Side-chain substitutions in a nanobody against a Streptomyces peptidase inhibitor

The site on this Streptomyces peptidase inhibitor poses a mixed chemical problem. Its strands and loops present aromatic and aliphatic side chains alongside a glutamate, a histidine and exposed backbone. A binder has to cover the nonpolar surface without burying polar groups that lack partners. Nothing here is measured: every structure and every effect on binding is a computed prediction.

Target sequence, possibly one domain of the protein: MNIRSNVRQRLALTAAAAAAAGGLALAPAAGAFAAPAPTQHGSVTLQRAPGNCPRGYLCVYPKPNYKGTPKKVAGNNRDLRRYGGAFSHPWSAFNNGTRCNVTVYERPNYRGGHAKLNRGTGWTYIGGNIMTIYSNKWC

Starting nanobody: QVQLVESGGGLVQVGGSLRLSCVVSGSDFDNLVVGWYRQAPGKRREMVADIFLGTYKKYAGSVKGRFTISRDNAKKTSYLQMNNVKPEDTGVYYCRLRTPPSYWGQGTQVTVSS

Modelled complex:
Amino acid sequence: MNIRSNVRQRLALTAAAAAAAGGLALAPAAGAFAAPAPTQHGSVTLQRAPGNCPRGYLCVYPKPNYKGTPKKVAGNNRDLRRYGGAFSHPWSAFNNGTRCNVTVYERPNYRGGHAKLNRGTGWTYIGGNIMTIYSNKWC
Amino acid sequence: QVQLVESGGGLVQVGGSLRLSCVVSGSDFDNLVVGWYRQAPGKRREMVADIFLGTYKKYAGSVKGRFTISRDNAKKTSYLQMNNVKPEDTGVYYCRLRTPPSYWGQGTQVTVSS
């Protein structure tokens, strides 16, 4: 699965500026470009839902890897700011919905940056500072 | 095993452009935050840019408007496009995959000359 890169790091940078009568193309010392890494194989990988994320809920956690006490919501929510906490600084999130994917939005009323989280999957490490989840819509 | 390999560093003139690449293997790259950090001589390593899911990007104030982070999930690669470089952009640039604990590449040197 893991293809070791055969990159010899050549810091032979550089003299290119001085040399350069066109004949000195330092090709990057080719690491043979490894064959493209395979995309994920076509198997569906469902994650096991965290025990504190009930069926039918989107759960958003204050710590990575679904740790800590989540904030949990069902249905569509136009304004999650009133829940505070992990919605303002999400570290991980899991979609334990029963039917479809959930879209999360940075602003209330389904506005701003958004991302779809597939049913039965989660984000194990968001980082707390790169997004907010202030509204959500299923399907 | 997770590996991160940076490339694309080198010498660049003030006002010029350079593109750094970070190839990541052995991880769930698509669903993790990838970042670029830099360390100038005598200074602490600082955040330059982070990207999550291709949509969410965050930049240090000193590079906003000049640098662009992007990712290609099919190639498991993050890019840092550095435009209009300044002398203060000189340093070693590190790729970071944010997991607990984070994984780091070995870094690639960028030197801005006048």

Numbering runs sequentially along each chain, without an antibody scheme. At the start, the binder's N31 and V33 (CDR1) rest on target W123 and I126, respectively. In CDR2, F52 covers target W123, I126, I130 and M131, and L53 also meets W123. Binder Y56 lies against target E106, G113, H114, A115, I130 and M131. Its side chain hydrogen-bonds to the H114 backbone, as binder K58 does to that of target N129. R98 and P100 (CDR3) contact target Y125.

Each step alters the parent sequence, meaning the best design so far. Substitutions always refer to the binder.

1. The F52W, Y56L, R98L variant is predicted to bind the target far worse than the parent sequence. It has no reliable pose, so its contacts are unknown. Both CDR2 rings change, and leucine replaces the arginine on target Y125. Any of these could be responsible.

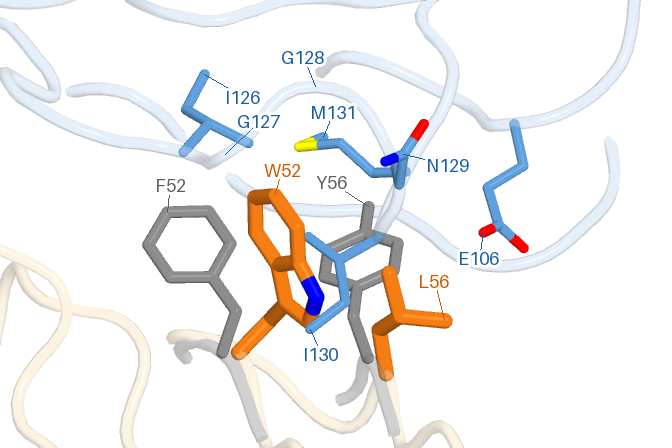
Y56L and F52W, overlaid on the earlier pose near target E106, I126, I130 and M131, with old side chains gray, new ones orange and target residues blue. Each close-up shows one of several predicted models, with close polar atoms joined by dashes; the text goes by what most predictions agree on, which may be fewer bonds.

2. The binder with F52I, T99K and P100F falls far behind the parent sequence in the prediction, again without a dependable pose. Isoleucine may cover target W123, I126, I130 and M131 less well than a flat ring, but two larger side chains also arrive in CDR3 beside target Y125.

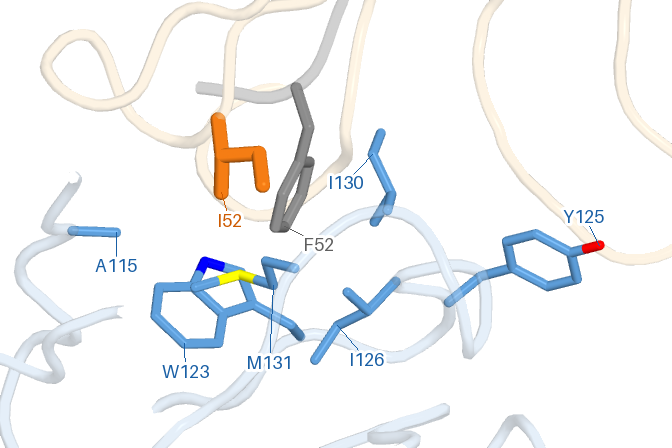
F52I with target W123, I126, I130 and M131.

3. The D50E, Y56E variant is expected to be a much weaker binder. It cannot be placed with confidence. Binder D50 only grazes target I130, whereas Y56 packs broadly. Glutamate at 56 removes that ring and could bring negative charge near target E106, a plausible double penalty.

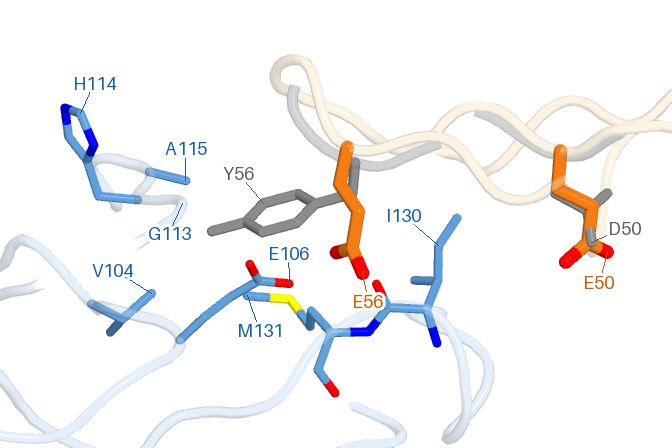
Y56E and D50E, overlaid on the earlier pose near target E106, H114 and I130.

4. Predicted binding after N31Y and T55Y is sharply reduced. Tyrosines replace small polar residues that sit on target W123 and skim H114, respectively. Crowding is possible, but no trustworthy pose emerges to show it.

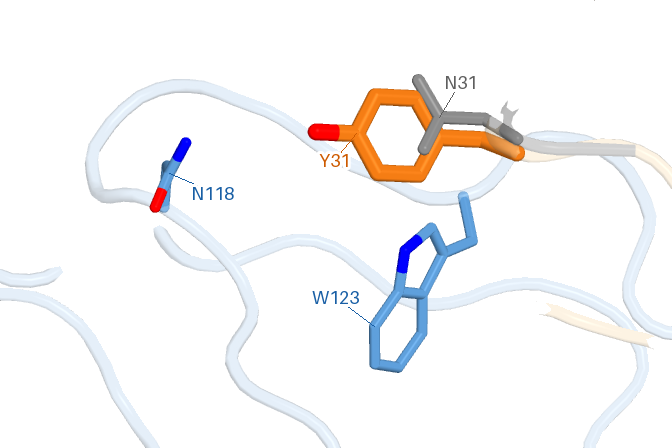
N31Y, overlaid on the earlier pose near target N118 and W123.

5. I'd call L32G with D50L a heavy loss for predicted binding. L50 now packs against target I130, while G32 loses leucine's faint contact with target T124 and Y125. The pose shifts: binder V33 gains Y125 and I130, and Y56 gains a hydrogen bond to E106. However, F52 leaves W123, and Y56 leaves A115 and I130. The additions apparently fail to repay this lost aromatic packing, and glycine may also loosen CDR1.

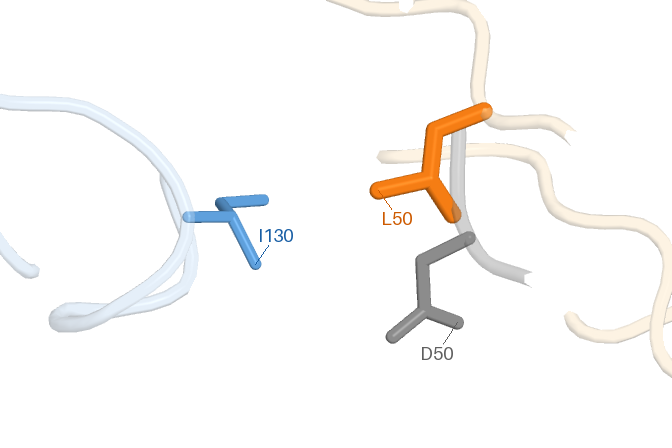
D50L with target I130.

6. Modelled binding by the F52L, Y56F, T99G variant trails that of the parent sequence. L52 keeps target I126, I130 and M131 but misses W123. F56 loses I130 and the hydrogen bond to H114. In the shifted pose, binder T55 takes up packing and hydrogen bonding with H114, and V33 reaches I130. G99 remains marginal. Losing W123 may be the cost, though no substitution is isolated.

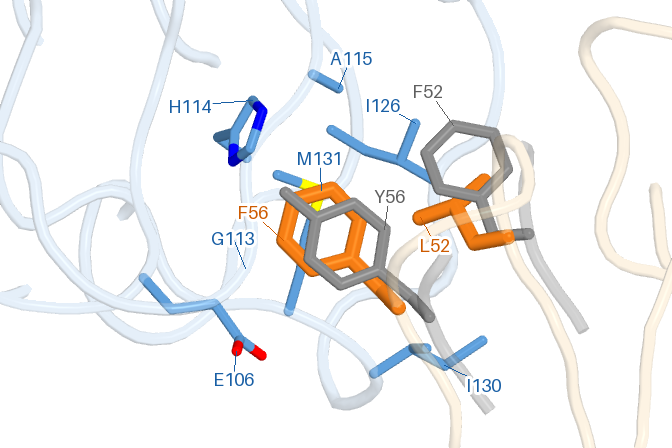
Y56F and F52L with target E106, H114, I126, I130 and M131.

7. The N31I, Y56T variant is predicted to bind worse. It adopts a different pose, with I31 against target A115, W123 and I126. T56 hydrogen-bonds to target E106 through side chain and backbone but keeps none of tyrosine's packing. Polar contacts seem a poor exchange for the ring.

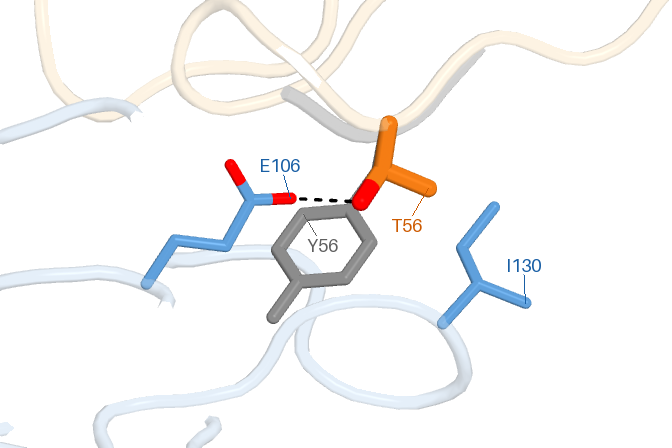
Y56T with target E106 and I130, the old binder overlaid on the new pose.

8. The binder with L32Q and Y56F is predicted to outbind the parent sequence and replaces it. F56 retains all of tyrosine's packing partners in a shifted pose, without the hydrogen bond to target H114. The ring therefore appears to matter more than the hydroxyl. Q32 makes no stable target contact, so the contacts alone do not explain the gain.

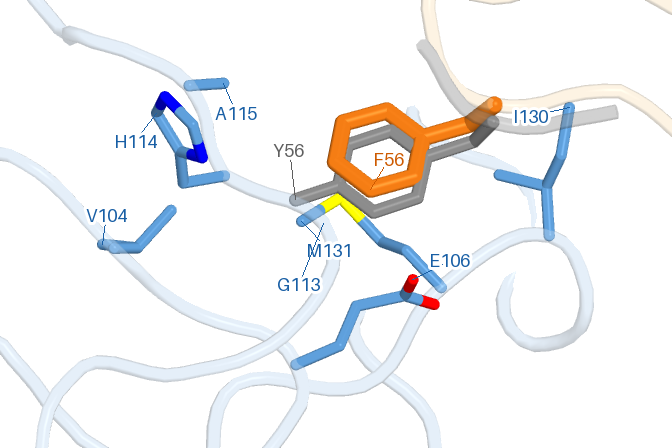
Y56F with target E106, G113, H114, A115, I130 and M131.

9. The V33Y, F52W variant is expected to be about as effective a binder as the parent sequence, which is retained. W52 keeps phenylalanine's partners, and Y33 adds target G127 and I130 to valine's Y125 and I126. As the pose adjusts, binder F56 loses A115, and P100 moves from Y125 to N65 and T124. Gains and losses may cancel. Tryptophan at 52 can be accommodated here, so it need not have caused the loss in step 1.

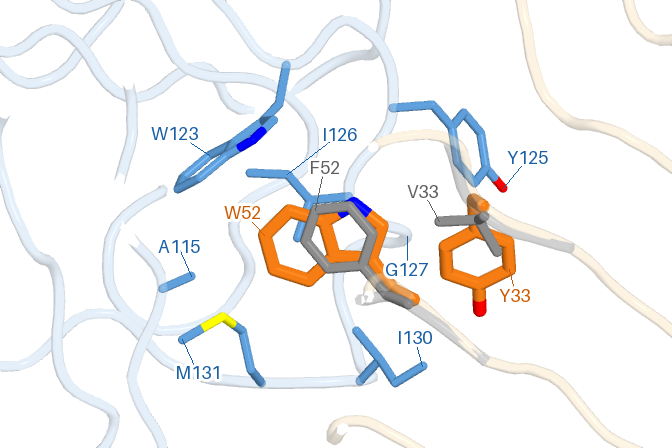
F52W and V33Y with target W123, Y125, I126 and I130, the old binder overlaid on the new pose.

10. Computed binding after F52T, K57M and R98F drops steeply. T52 holds target I130 and M131 but loses W123 and I126. F98 packs on Y125 and I130 but cannot make the hydrogen bond to Y125 that R98 forms in the parent sequence. M57 loses lysine's slight touch on I130. The pose moves, and binder F56 also leaves I130. New contacts from binder D50 to I130 and T55 to H114 apparently do not compensate.

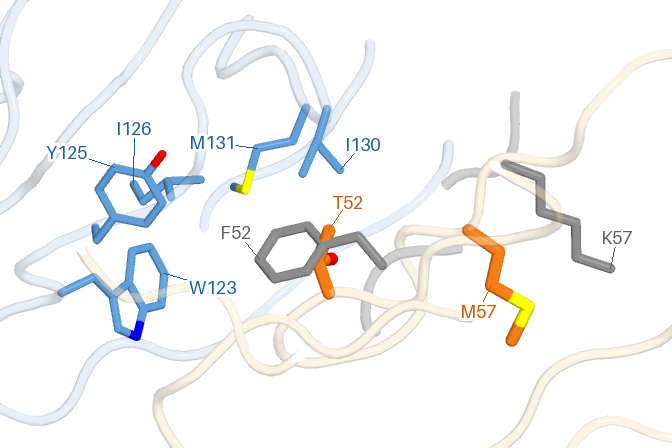
F52T and K57M with target W123, I126, I130 and M131.

11. I'd call F52N with T55K a large predicted setback. No credible pose results. Asparagine puts a polar amide where phenylalanine covers the target's hydrophobic cluster, a likely mismatch. The lysine introduced near target H114 may contribute too.

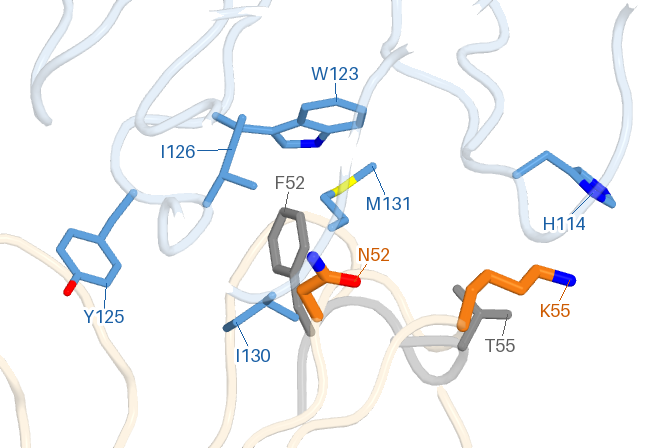
F52N and T55K with target H114, W123, I126, I130 and M131.

12. Predicted binding by the T55L, R98K variant surpasses that of the parent sequence, and both substitutions carry forward. T55 only brushes target H114, whereas L55 packs against G113 in a shifted pose. Glycine leaves its backbone accessible, which may suit a longer nonpolar neighbor. K98 stays on target Y125 but loses arginine's hydrogen bond. Leucine is the more obvious source of the gain, although it is not tested alone.

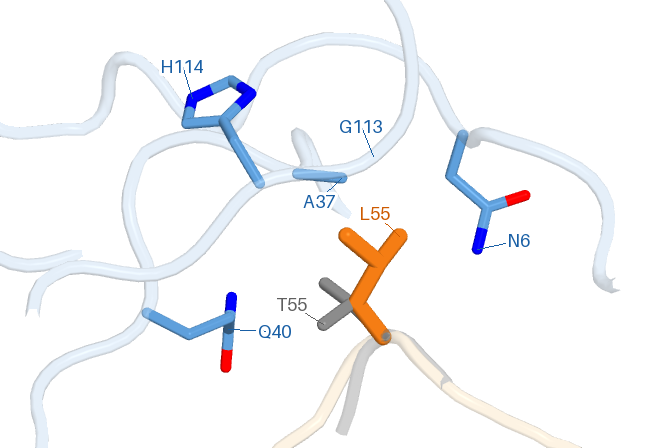
T55L with target G113 and H114, the old binder overlaid on the new pose.

13. The V33L, K98R, T99L variant is predicted to bind better and becomes the parent sequence. R98 restores the hydrogen bond to target Y125. Where T99 has no lasting contact, L99 hydrogen-bonds to target T124 through its backbone, so leucine may act by positioning the loop. With the shift in pose, binder P100 also gains T124, while L33 keeps Y125 and gives up I126. A better-seated CDR3 plausibly accounts for the improvement.

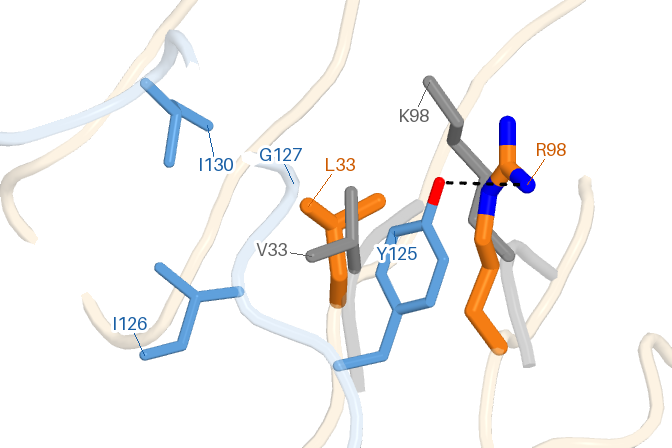
V33L and K98R with target Y125, I126, G127 and I130.

14. The binder with V34I and P100G falls far short of the parent sequence in the prediction. P100 packs against target N65 and T124, but G100 only skims N65 and Y125 as the pose shifts. Glycine removes both contact surface and proline's backbone restraint. Neither residue at 34 has a steady target contact, though an indirect effect remains possible.

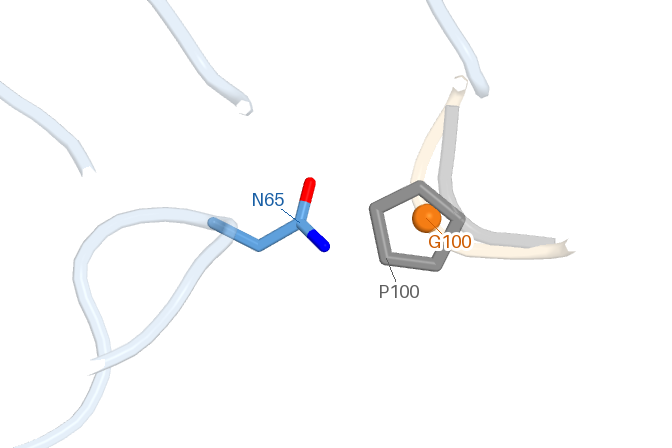
P100G with target N65, the old binder overlaid on the new pose.

15. The D28G, P100V variant is expected to be a weaker binder. In a shifted pose, V100 keeps target N65 but loses T124, and position 28 makes no consistent contact before or after. The loss is milder than in step 14, which fits valine replacing part of proline's packing, although the accompanying substitutions differ.

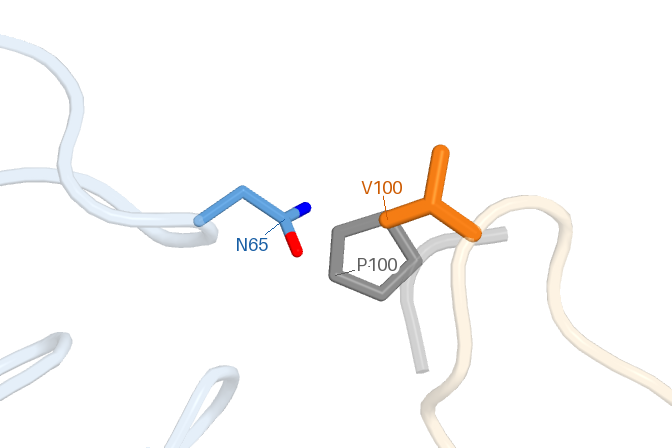
P100V with target N65, the old binder overlaid on the new pose.

16. Predicted binding after D28V, F52P and F56Q is greatly reduced, and the pose is unresolved. D28 has no steady target contact, but the other substitutions remove both rings that cover target I130 and M131. That is the likeliest cause, and proline may also distort CDR2.

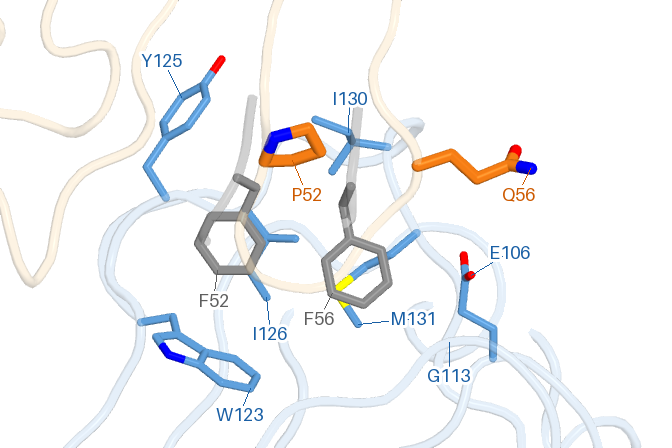
F56Q and F52P, overlaid on the earlier pose near target E106, W123, I126, I130 and M131.

The best design overall comes from step 13 and differs from the start by L32Q, V33L, T55L, Y56F and T99L. It is predicted to bind far better than the start, with a confidently modelled interface.

Final nanobody: QVQLVESGGGLVQVGGSLRLSCVVSGSDFDNQLVGWYRQAPGKRREMVADIFLGLFKKYAGSVKGRFTISRDNAKKTSYLQMNNVKPEDTGVYYCRLRLPPSYWGQGTQVTVSS

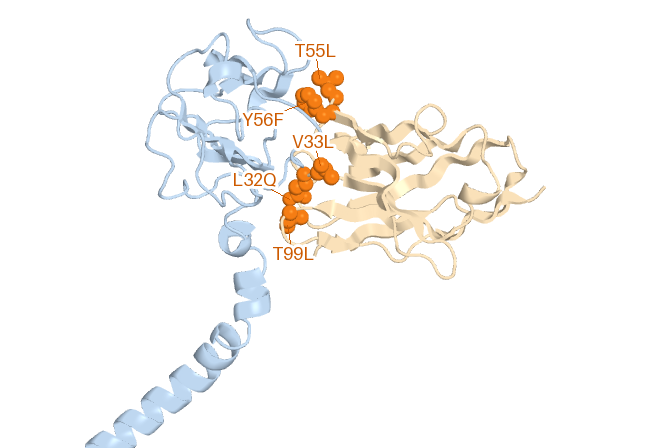
The final complex, with the target pale blue, the binder pale orange and side chains that differ from the start as orange spheres.

The predictions favor two aromatic anchors in the binder's CDR2. Position 52 spans target W123, I126, I130 and M131, with phenylalanine retained and tryptophan tolerated alongside V33Y. Position 56 covers target E106, G113, H114, A115, I130 and M131, and phenylalanine serves there without a hydroxyl. Binder N31 and L53 flank target W123, and leucine at 55 accompanies a gain.

At target Y125, the favored arrangement is binder L33 for packing and R98 for both packing and a hydrogen bond, although lysine is tolerated at 98. The backbone of binder L99 engages target T124, while P100 fits against T124 and N65.

The predictions argue against nonaromatic residues at 52 or 56, against replacing P100, and against adding contacts at the expense of the F52 contact with target W123. Because every step combines substitutions, these preferences are inferences from recurring patterns.